# Mutating a minibinder against a PaaI family thioesterase

The target is a PaaI family thioesterase from Phenylobacterium sp.

Target sequence: MIDLAERLNGDQTPIALLLGRTIIAADREGHVRLRFEARPEFCNGDGVVQGGLVAAMLDAALGAAVRAKAGADARPVTTEFSVRFVRPVCPGAVDAVGRVLAYAGRTAIVQAEVIDAEGQIIACATSTKLVKLK

Starting binder: SKMDEFEIAAGQLILRLKSIAPEYMDELIEAFDKFEKNDEDDKESKLEFKDDVLAVVDKIEKDPDVDDPEIKELVKKVKKAAKEAVEELEKEN

Structure prediction before any mutation:
Amino acid sequence: MIDLAERLNGDQTPIALLLGRTIIAADREGHVRLRFEARPEFCNGDGVVQGGLVAAMLDAALGAAVRAKAGADARPVTTEFSVRFVRPVCPGAVDAVGRVLAYAGRTAIVQAEVIDAEGQIIACATSTKLVKLK
Amino acid sequence: SKMDEFEIAAGQLILRLKSIAPEYMDELIEAFDKFEKNDEDDKESKLEFKDDVLAVVDKIEKDPDVDDPEIKELVKKVKKAAKEAVEELEKEN
């Protein structure tokens, strides 16, 4: 698990840096835990993180789950992406989990959740990803 | 490929079933898991996967407690994609 999370963190894309993404844990079954740093600049006029940025964090968690399952070099391509916002996300540290529900052929079915300290869902997403392998 | 489209449609059905009929979601996930463990490039493995998915789809169609318009549309999509995937597989031989 630690080896896989370190390997996944080695791919520091510009969006991963913007979101302050850290992969805390990962396993080869496609379960991942991530932390993001939600900057004050991500917030709307009410001081909560803009939904589009929450969606970006969720999508990053979905992609990490695919790479954990299919290999760190896998390139997931989104074919559809659904997001549900349950409660506002506050700036600062944001925890998320992702998991592969099923993977076969070239298709991964994935889900991700932004969670609070008690593990309650604040926002969630599902996606079907087409997986390109290098 | 048409097999990719079938996989995607089955995945969309899995995701909709999650909150409505999770027992059928679980059966579809089992079909994916079985296919993953088989030779995914093998024509017979692909046809078996298609049959496993369609068996679950048949159960869904016959279950009066599953009365969701989106599931009904996804069932139609999966069945159409299955037919097209079989047609594509038969041309490869």
């Amino acid at each position: 698990m630690i080896d896989l999370a370190e390997r996944l963190n080695g791919d520091q894309t510009p969006i991963a840096l913007l979101l302050g993404r850290t992969i805390i844990a990962a396993d080869r079954e496609g379960h991942v835990r991530l932390r993001f740093e939600a900057r004050p600049e991500f917030c709307n006029g009410d001081g909560v993180v803009q939904g589009g940025l929450v969606a970006a964090m969720l999508d990053a968690a979905l992609g990490a789950a695919v790479r954990a399952k299919a290999g760190a070099d896998a390139r997931p391509v989104t074919t559809e992406f659904s997001v549900r916002f349950v409660r506002p996300v506050c700036p600062g540290a944001v925890d998320a989990v992702g998991r592969v529900l099923a993977y076969a052929g070239r298709t991964a079915i994935v889900q991700a959740e932004v969670i609070d300290a008690e593990g309650q869902i604040i926002a969630c997403a599902t996606s079907t990803k087409l997986v390109k392998l290098k | 490929s048409k097999m990719d489209e079938f996989e995607i449609a089955a995945g969309q059905l899995i995701l909709r079933l999650k909150s409505i009929a999770p027992e059928y979601m679980d059966e579809l996930i089992e079909a994916f898991d079985k296919f993953e463990k088989n030779d995914e490039d093998d024509k017979e493995s692909k046809l078996e996967f298609k049959d496993d998915v369609l068996a679950v789809v048949d159960k869904i169609e016959k279950d009066p407690d599953v009365d969701d318009p989106e599931i009904k549309e996804l069932v139609k999509k999966v069945k159409k994609a299955a037919k097209e995937a079989v047609e594509e597989l038969e041309k490869e031989n």

Every structure and every verdict on binding here is computed, not measured.

Step 1. K18Y changes a lysine on the binder's first helix that hydrogen bonds to the target's Q111. The variant's predicted grip on the target is looser than before. The tyrosine only grazes Q111, perhaps because a rigid ring cannot place its polar tip as a flexible chain can. The starting design remains the template, the best design so far.

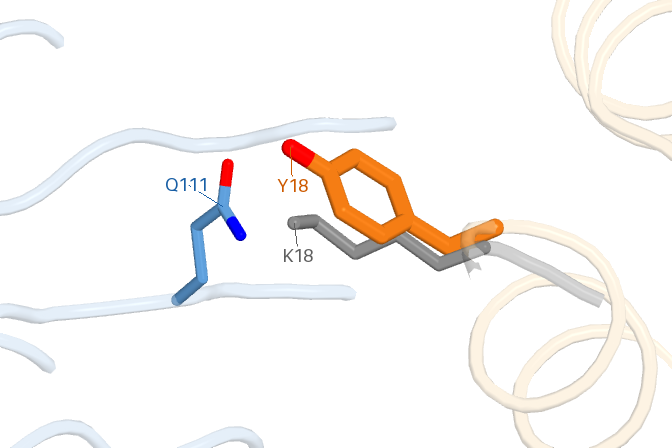
K18Y beside the target's Q111, with the old side chain in gray, the new one in orange and target residues in blue. Dashes in these pictures mark polar contacts in a single prediction; only those that persist from model to model count as bonds in the text.

Step 2. I29Y, on the binder's second helix, replaces an isoleucine that rests against the target's A102. In silico, affinity falls far below the template's. The model finds no reliable bound arrangement, so there are no new contacts to read, though the ring may simply be too big for this spot. I29 stays.

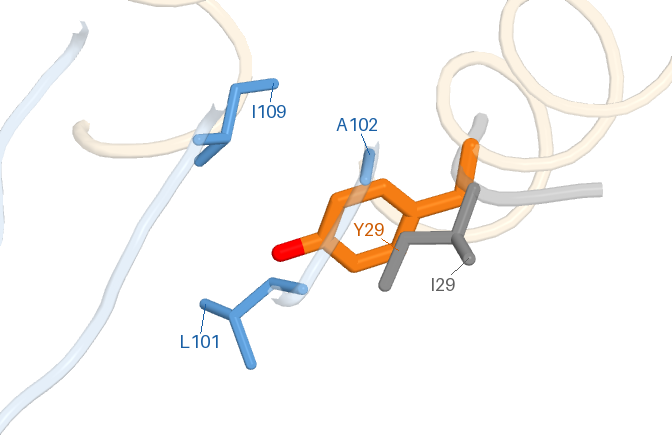
I29Y with the target's L101, A102 and I109.

Step 3. E40D shortens a binder loop residue that leans on the target's A104 and hydrogen bonds to the backbone of G105. As far as binding goes, the mutation is predicted to be beneficial. Aspartate keeps the hydrogen bond and now nestles against G105 instead of A104, while the binder's I8 picks up the target's T79. The shorter chain plausibly holds the same charge more snugly against this target loop. E40D joins the template.

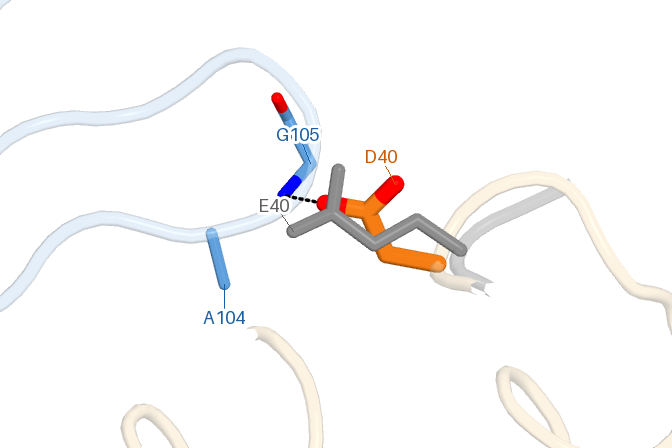
E40D with the target's A104 and G105.

Step 4. D4S, early in the first helix, removes an aspartate that touches the target's R106 and L130 and forms a salt bridge with the arginine. The modelled grip is about the same as before. Serine merely brushes R106, T107 and L130, which suggests that the salt bridge adds little. The template keeps D4.

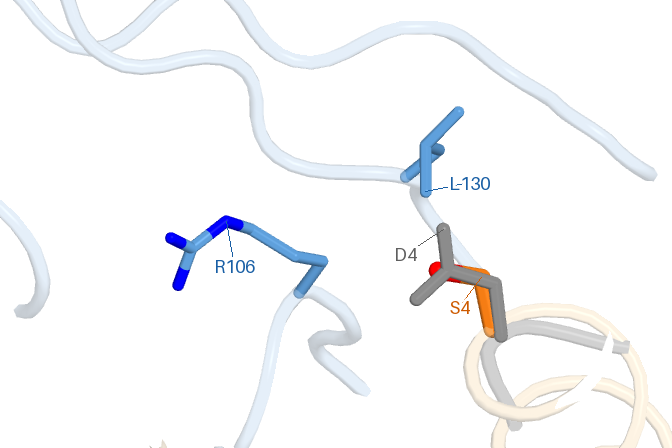
D4S with the target's R106 and L130.

Step 5. I8H swaps out a first-helix isoleucine lying against the target's T79 and T128. Computed affinity improves over the template. Histidine keeps only the T128 contact. Elsewhere, the binder's I14 and F32 reach the target's I109 and T107, respectively, and D4 leaves L130. The gain may come from this resettling, since the histidine's own contacts do not explain it. I8H is carried forward.

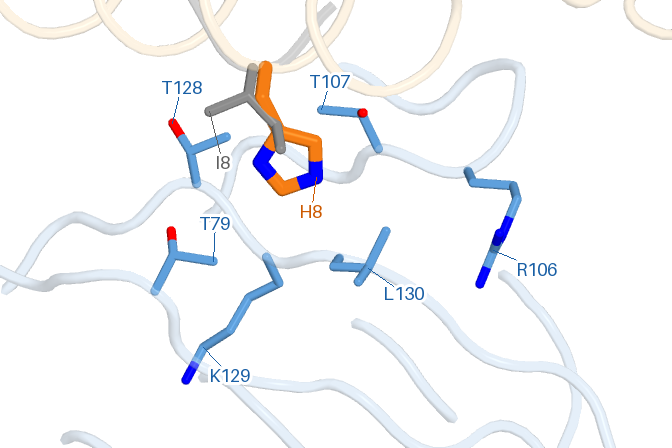
I8H among the target's T79, R106, T107, T128, K129 and L130.

Step 6. L15N puts a small amide in place of a first-helix leucine that sits on the target's strand residues I109, T126 and S127. For binding, the prediction is strongly detrimental. Asparagine still touches T126 and hydrogen bonds to T128 and the S127 backbone, but it loses I109, and the binder's I29 comes off A102. The new polar bonds apparently cannot pay for the lost hydrophobic packing. L15 stays.

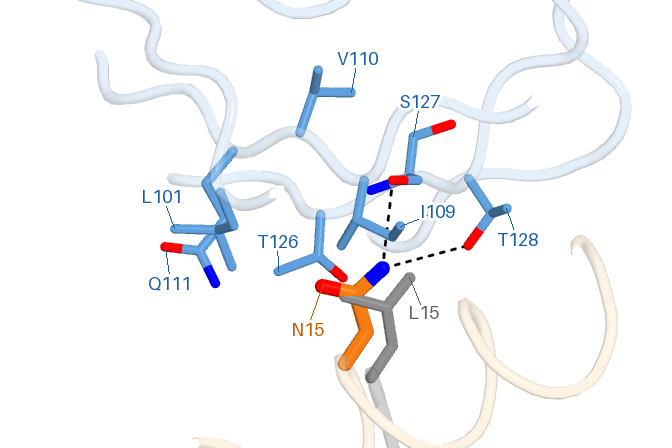
L15N with the target's L101, I109, V110, Q111 and T126 to T128.

Step 7. L15Y gives the same leucine's place, over the target's I109, T126 and S127, to an aromatic ring. The predicted grip is far looser than before. No trustworthy model of the complex emerges. One plausible reading is that a site that fits leucine has no room for a large, stiff side chain. The template is unchanged.

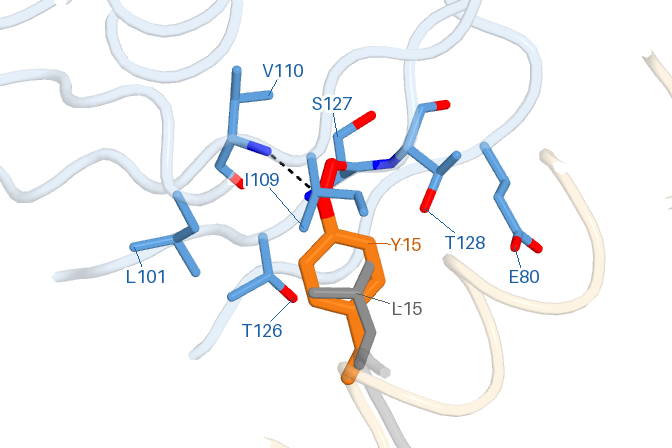
L15Y with the target's E80, L101, I109, V110 and T126 to T128.

Step 8. K18Q returns to the binder's lysine, which in the current template only skims the target's Q111 and T126. In silico, affinity rises above the template's. Glutamine makes a hydrogen bond to Q111, and the binder's Q12 gains one to T128, although the light contacts of E7 with G105 and I14 with I109 drop away. A flexible amide that can both donate and accept probably suits Q111 better than lysine or tyrosine does. K18Q enters the template.

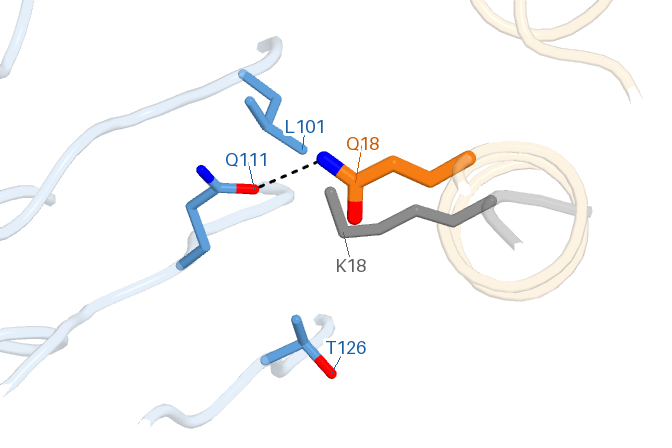
K18Q with the target's L101, Q111 and T126.

Step 9. F32M replaces a second-helix phenylalanine pressed against the target's A102 and I109. Where binding is concerned, the mutation is predicted to be highly detrimental. Methionine keeps both partners and adds Y103 and A104, while the binder's Q12 loses its bond to T128. Touching more residues need not mean fitting better: a flat, rigid ring likely covers this hydrophobic patch more effectively than a floppy chain. F32 stays.

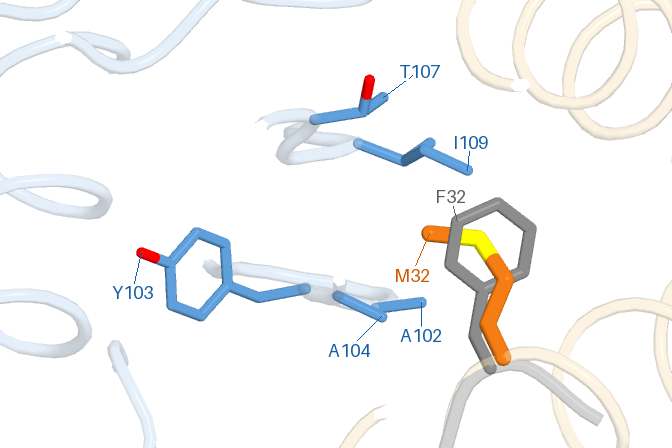
F32M with the target's A102, Y103, A104, T107 and I109.

Step 10. Q12N trims a first-helix glutamine that hydrogen bonds to the target's E80 and T128. The computed grip is no tighter or looser to speak of. Asparagine holds on to T128 but not E80, and the binder's D4 loses its salt bridge to R106. Both lost interactions seem dispensable. The template retains Q12.

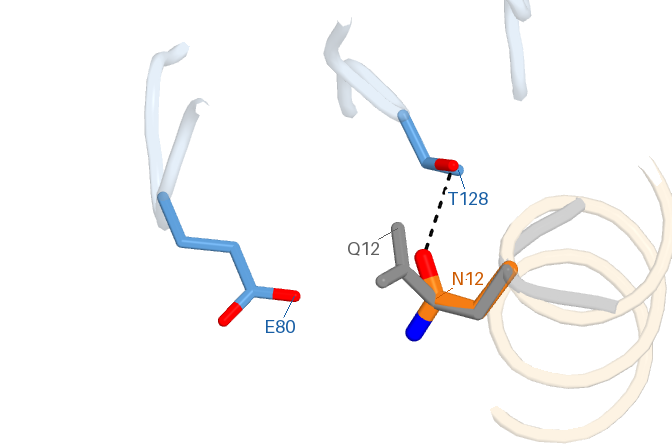
Q12N with the target's E80 and T128.

Step 11. I29L moves a branch of the binder side chain that contacts the target's A102. Modelled affinity declines relative to the template. Leucine settles on L101 instead, and the binder's Q12 loses both its hydrogen bonds. The two side chains are equal in size and similarly greasy, so shape probably matters here, as the tyrosine result also suggests. I29 is kept.

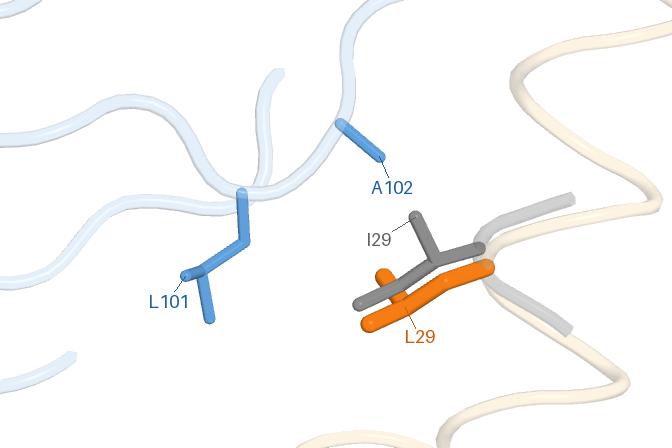
I29L with the target's L101 and A102.

Step 12. L15R brings a long, charged side chain to the leucine's seat on the target's I109, T126 and S127. As far as binding goes, it is predicted to be detrimental. Arginine keeps all three contacts and adds a salt bridge to E80 and hydrogen bonds to S82, T126 and T128, while the binder's Q12 loses its bonds to E80 and T128. Arginine may be taking over a neighbor's partners while paying to bury a charge. Its flexible, greasy stem could explain why it fares less badly than asparagine or tyrosine. L15 remains.

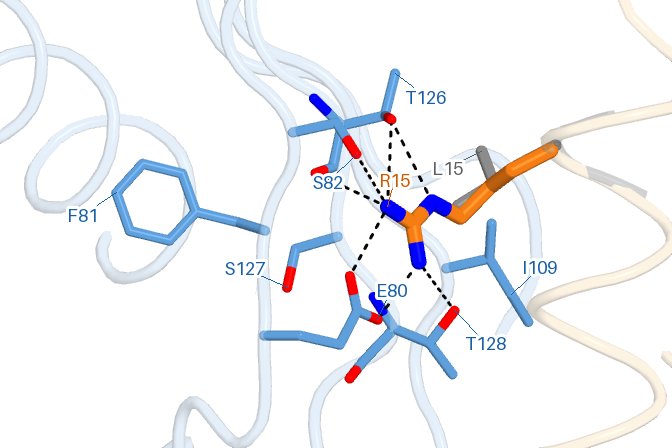
L15R with the target's E80, F81, S82, I109 and T126 to T128.

Step 13. E7S shrinks a first-helix glutamate that lies against the target's T107 and hydrogen bonds to both T107 and the R106 backbone. The predicted grip is much looser than before. Serine touches only G105, and the binder's D40 no longer packs against that glycine. Serine has neither the reach nor the charge of glutamate, and either could matter. E7 stays.

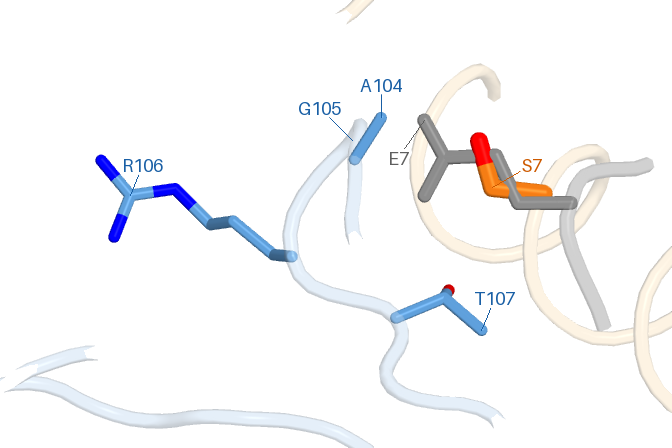
E7S with the target's A104, G105, R106 and T107.

Step 14. E7F exchanges that glutamate, with its bonds to the target's R106 backbone and T107, for a hydrophobic ring. In silico, affinity drops sharply relative to the template. Phenylalanine lies across A104, G105 and T107 without hydrogen bonding, and the binder's D40 loses its hold on G105 altogether. The loop appears to want something that greasy bulk cannot supply. The template keeps E7.

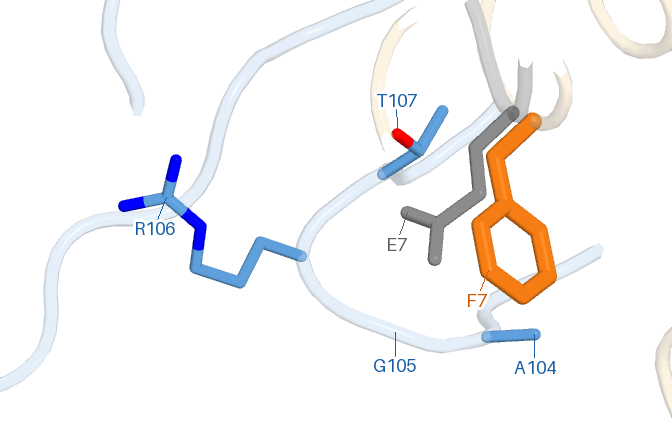
E7F with the target's A104, G105, R106 and T107.

Step 15. D4Y places a ring where the binder's aspartate forms a salt bridge with the target's R106. For binding, the mutation is predicted to be roughly neutral. Tyrosine rests against R106 and L130 instead. With small, large and acidic side chains all faring alike, this looks like a tolerant position on the rim of the interface. D4 is retained.

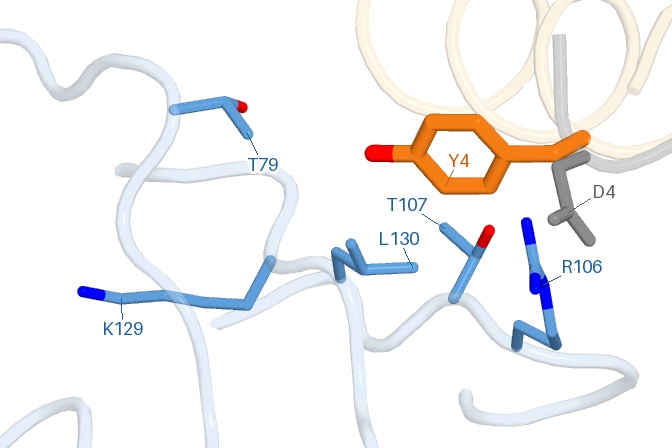
D4Y with the target's T79, R106, T107, K129 and L130.

Step 16. E7Q keeps the length of the glutamate bonded to the target's R106 backbone and T107, but removes its charge. The modelled grip is far looser than before. Glutamine makes the same contacts, and the only loss is the bond from the binder's Q12 to E80, which seemed dispensable in step 10. The contacts therefore do not explain the drop. All three replacements at position 7 lack the negative charge, so the carboxylate itself may be what counts, perhaps through stronger hydrogen bonds or attraction to nearby R106. E7 stays.

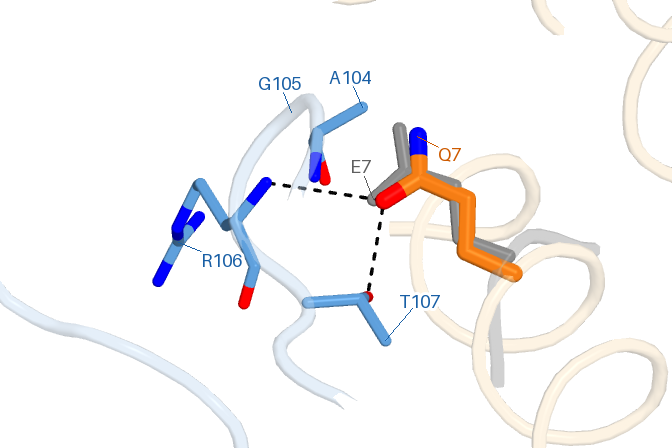
E7Q with the target's A104, G105, R106 and T107.

The best design overall is I8H/K18Q/E40D. It is predicted to bind far better than the starting design, and its interface is modelled with confidence.

Final binder: SKMDEFEHAAGQLILRLQSIAPEYMDELIEAFDKFEKNDDDDKESKLEFKDDVLAVVDKIEKDPDVDDPEIKELVKKVKKAAKEAVEELEKEN

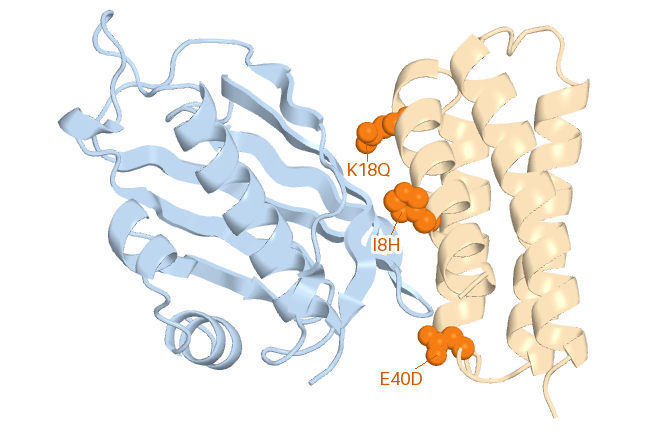
The final complex, with the target in pale blue, the binder in pale orange and the side chains of I8H/K18Q/E40D as orange spheres.

So what does this target want? On its strands, the predictions favor closely fitted hydrophobic side chains from the binder: leucine at 15 over I109, T126 and S127, isoleucine at 29 on A102, and phenylalanine at 32 across A102 and I109. At the target's G105 to T107 stretch they favor acids, with glutamate at binder position 7 and the shorter aspartate at 40. They also prefer glutamine at 18, facing the target's Q111, and histidine at 8, beside T128.

Binder position 4 tolerates quite different side chains, and 12 accepts either amide. The binder's F35 touches the target's A104 and its E36 pairs with K69, but neither is tested. The predictions argue against removing the charge at 7, putting tyrosine at 15, 18 or 29, reshaping the side chains at 29 and 32, or swapping L15 for a polar residue, even one that brings new hydrogen bonds.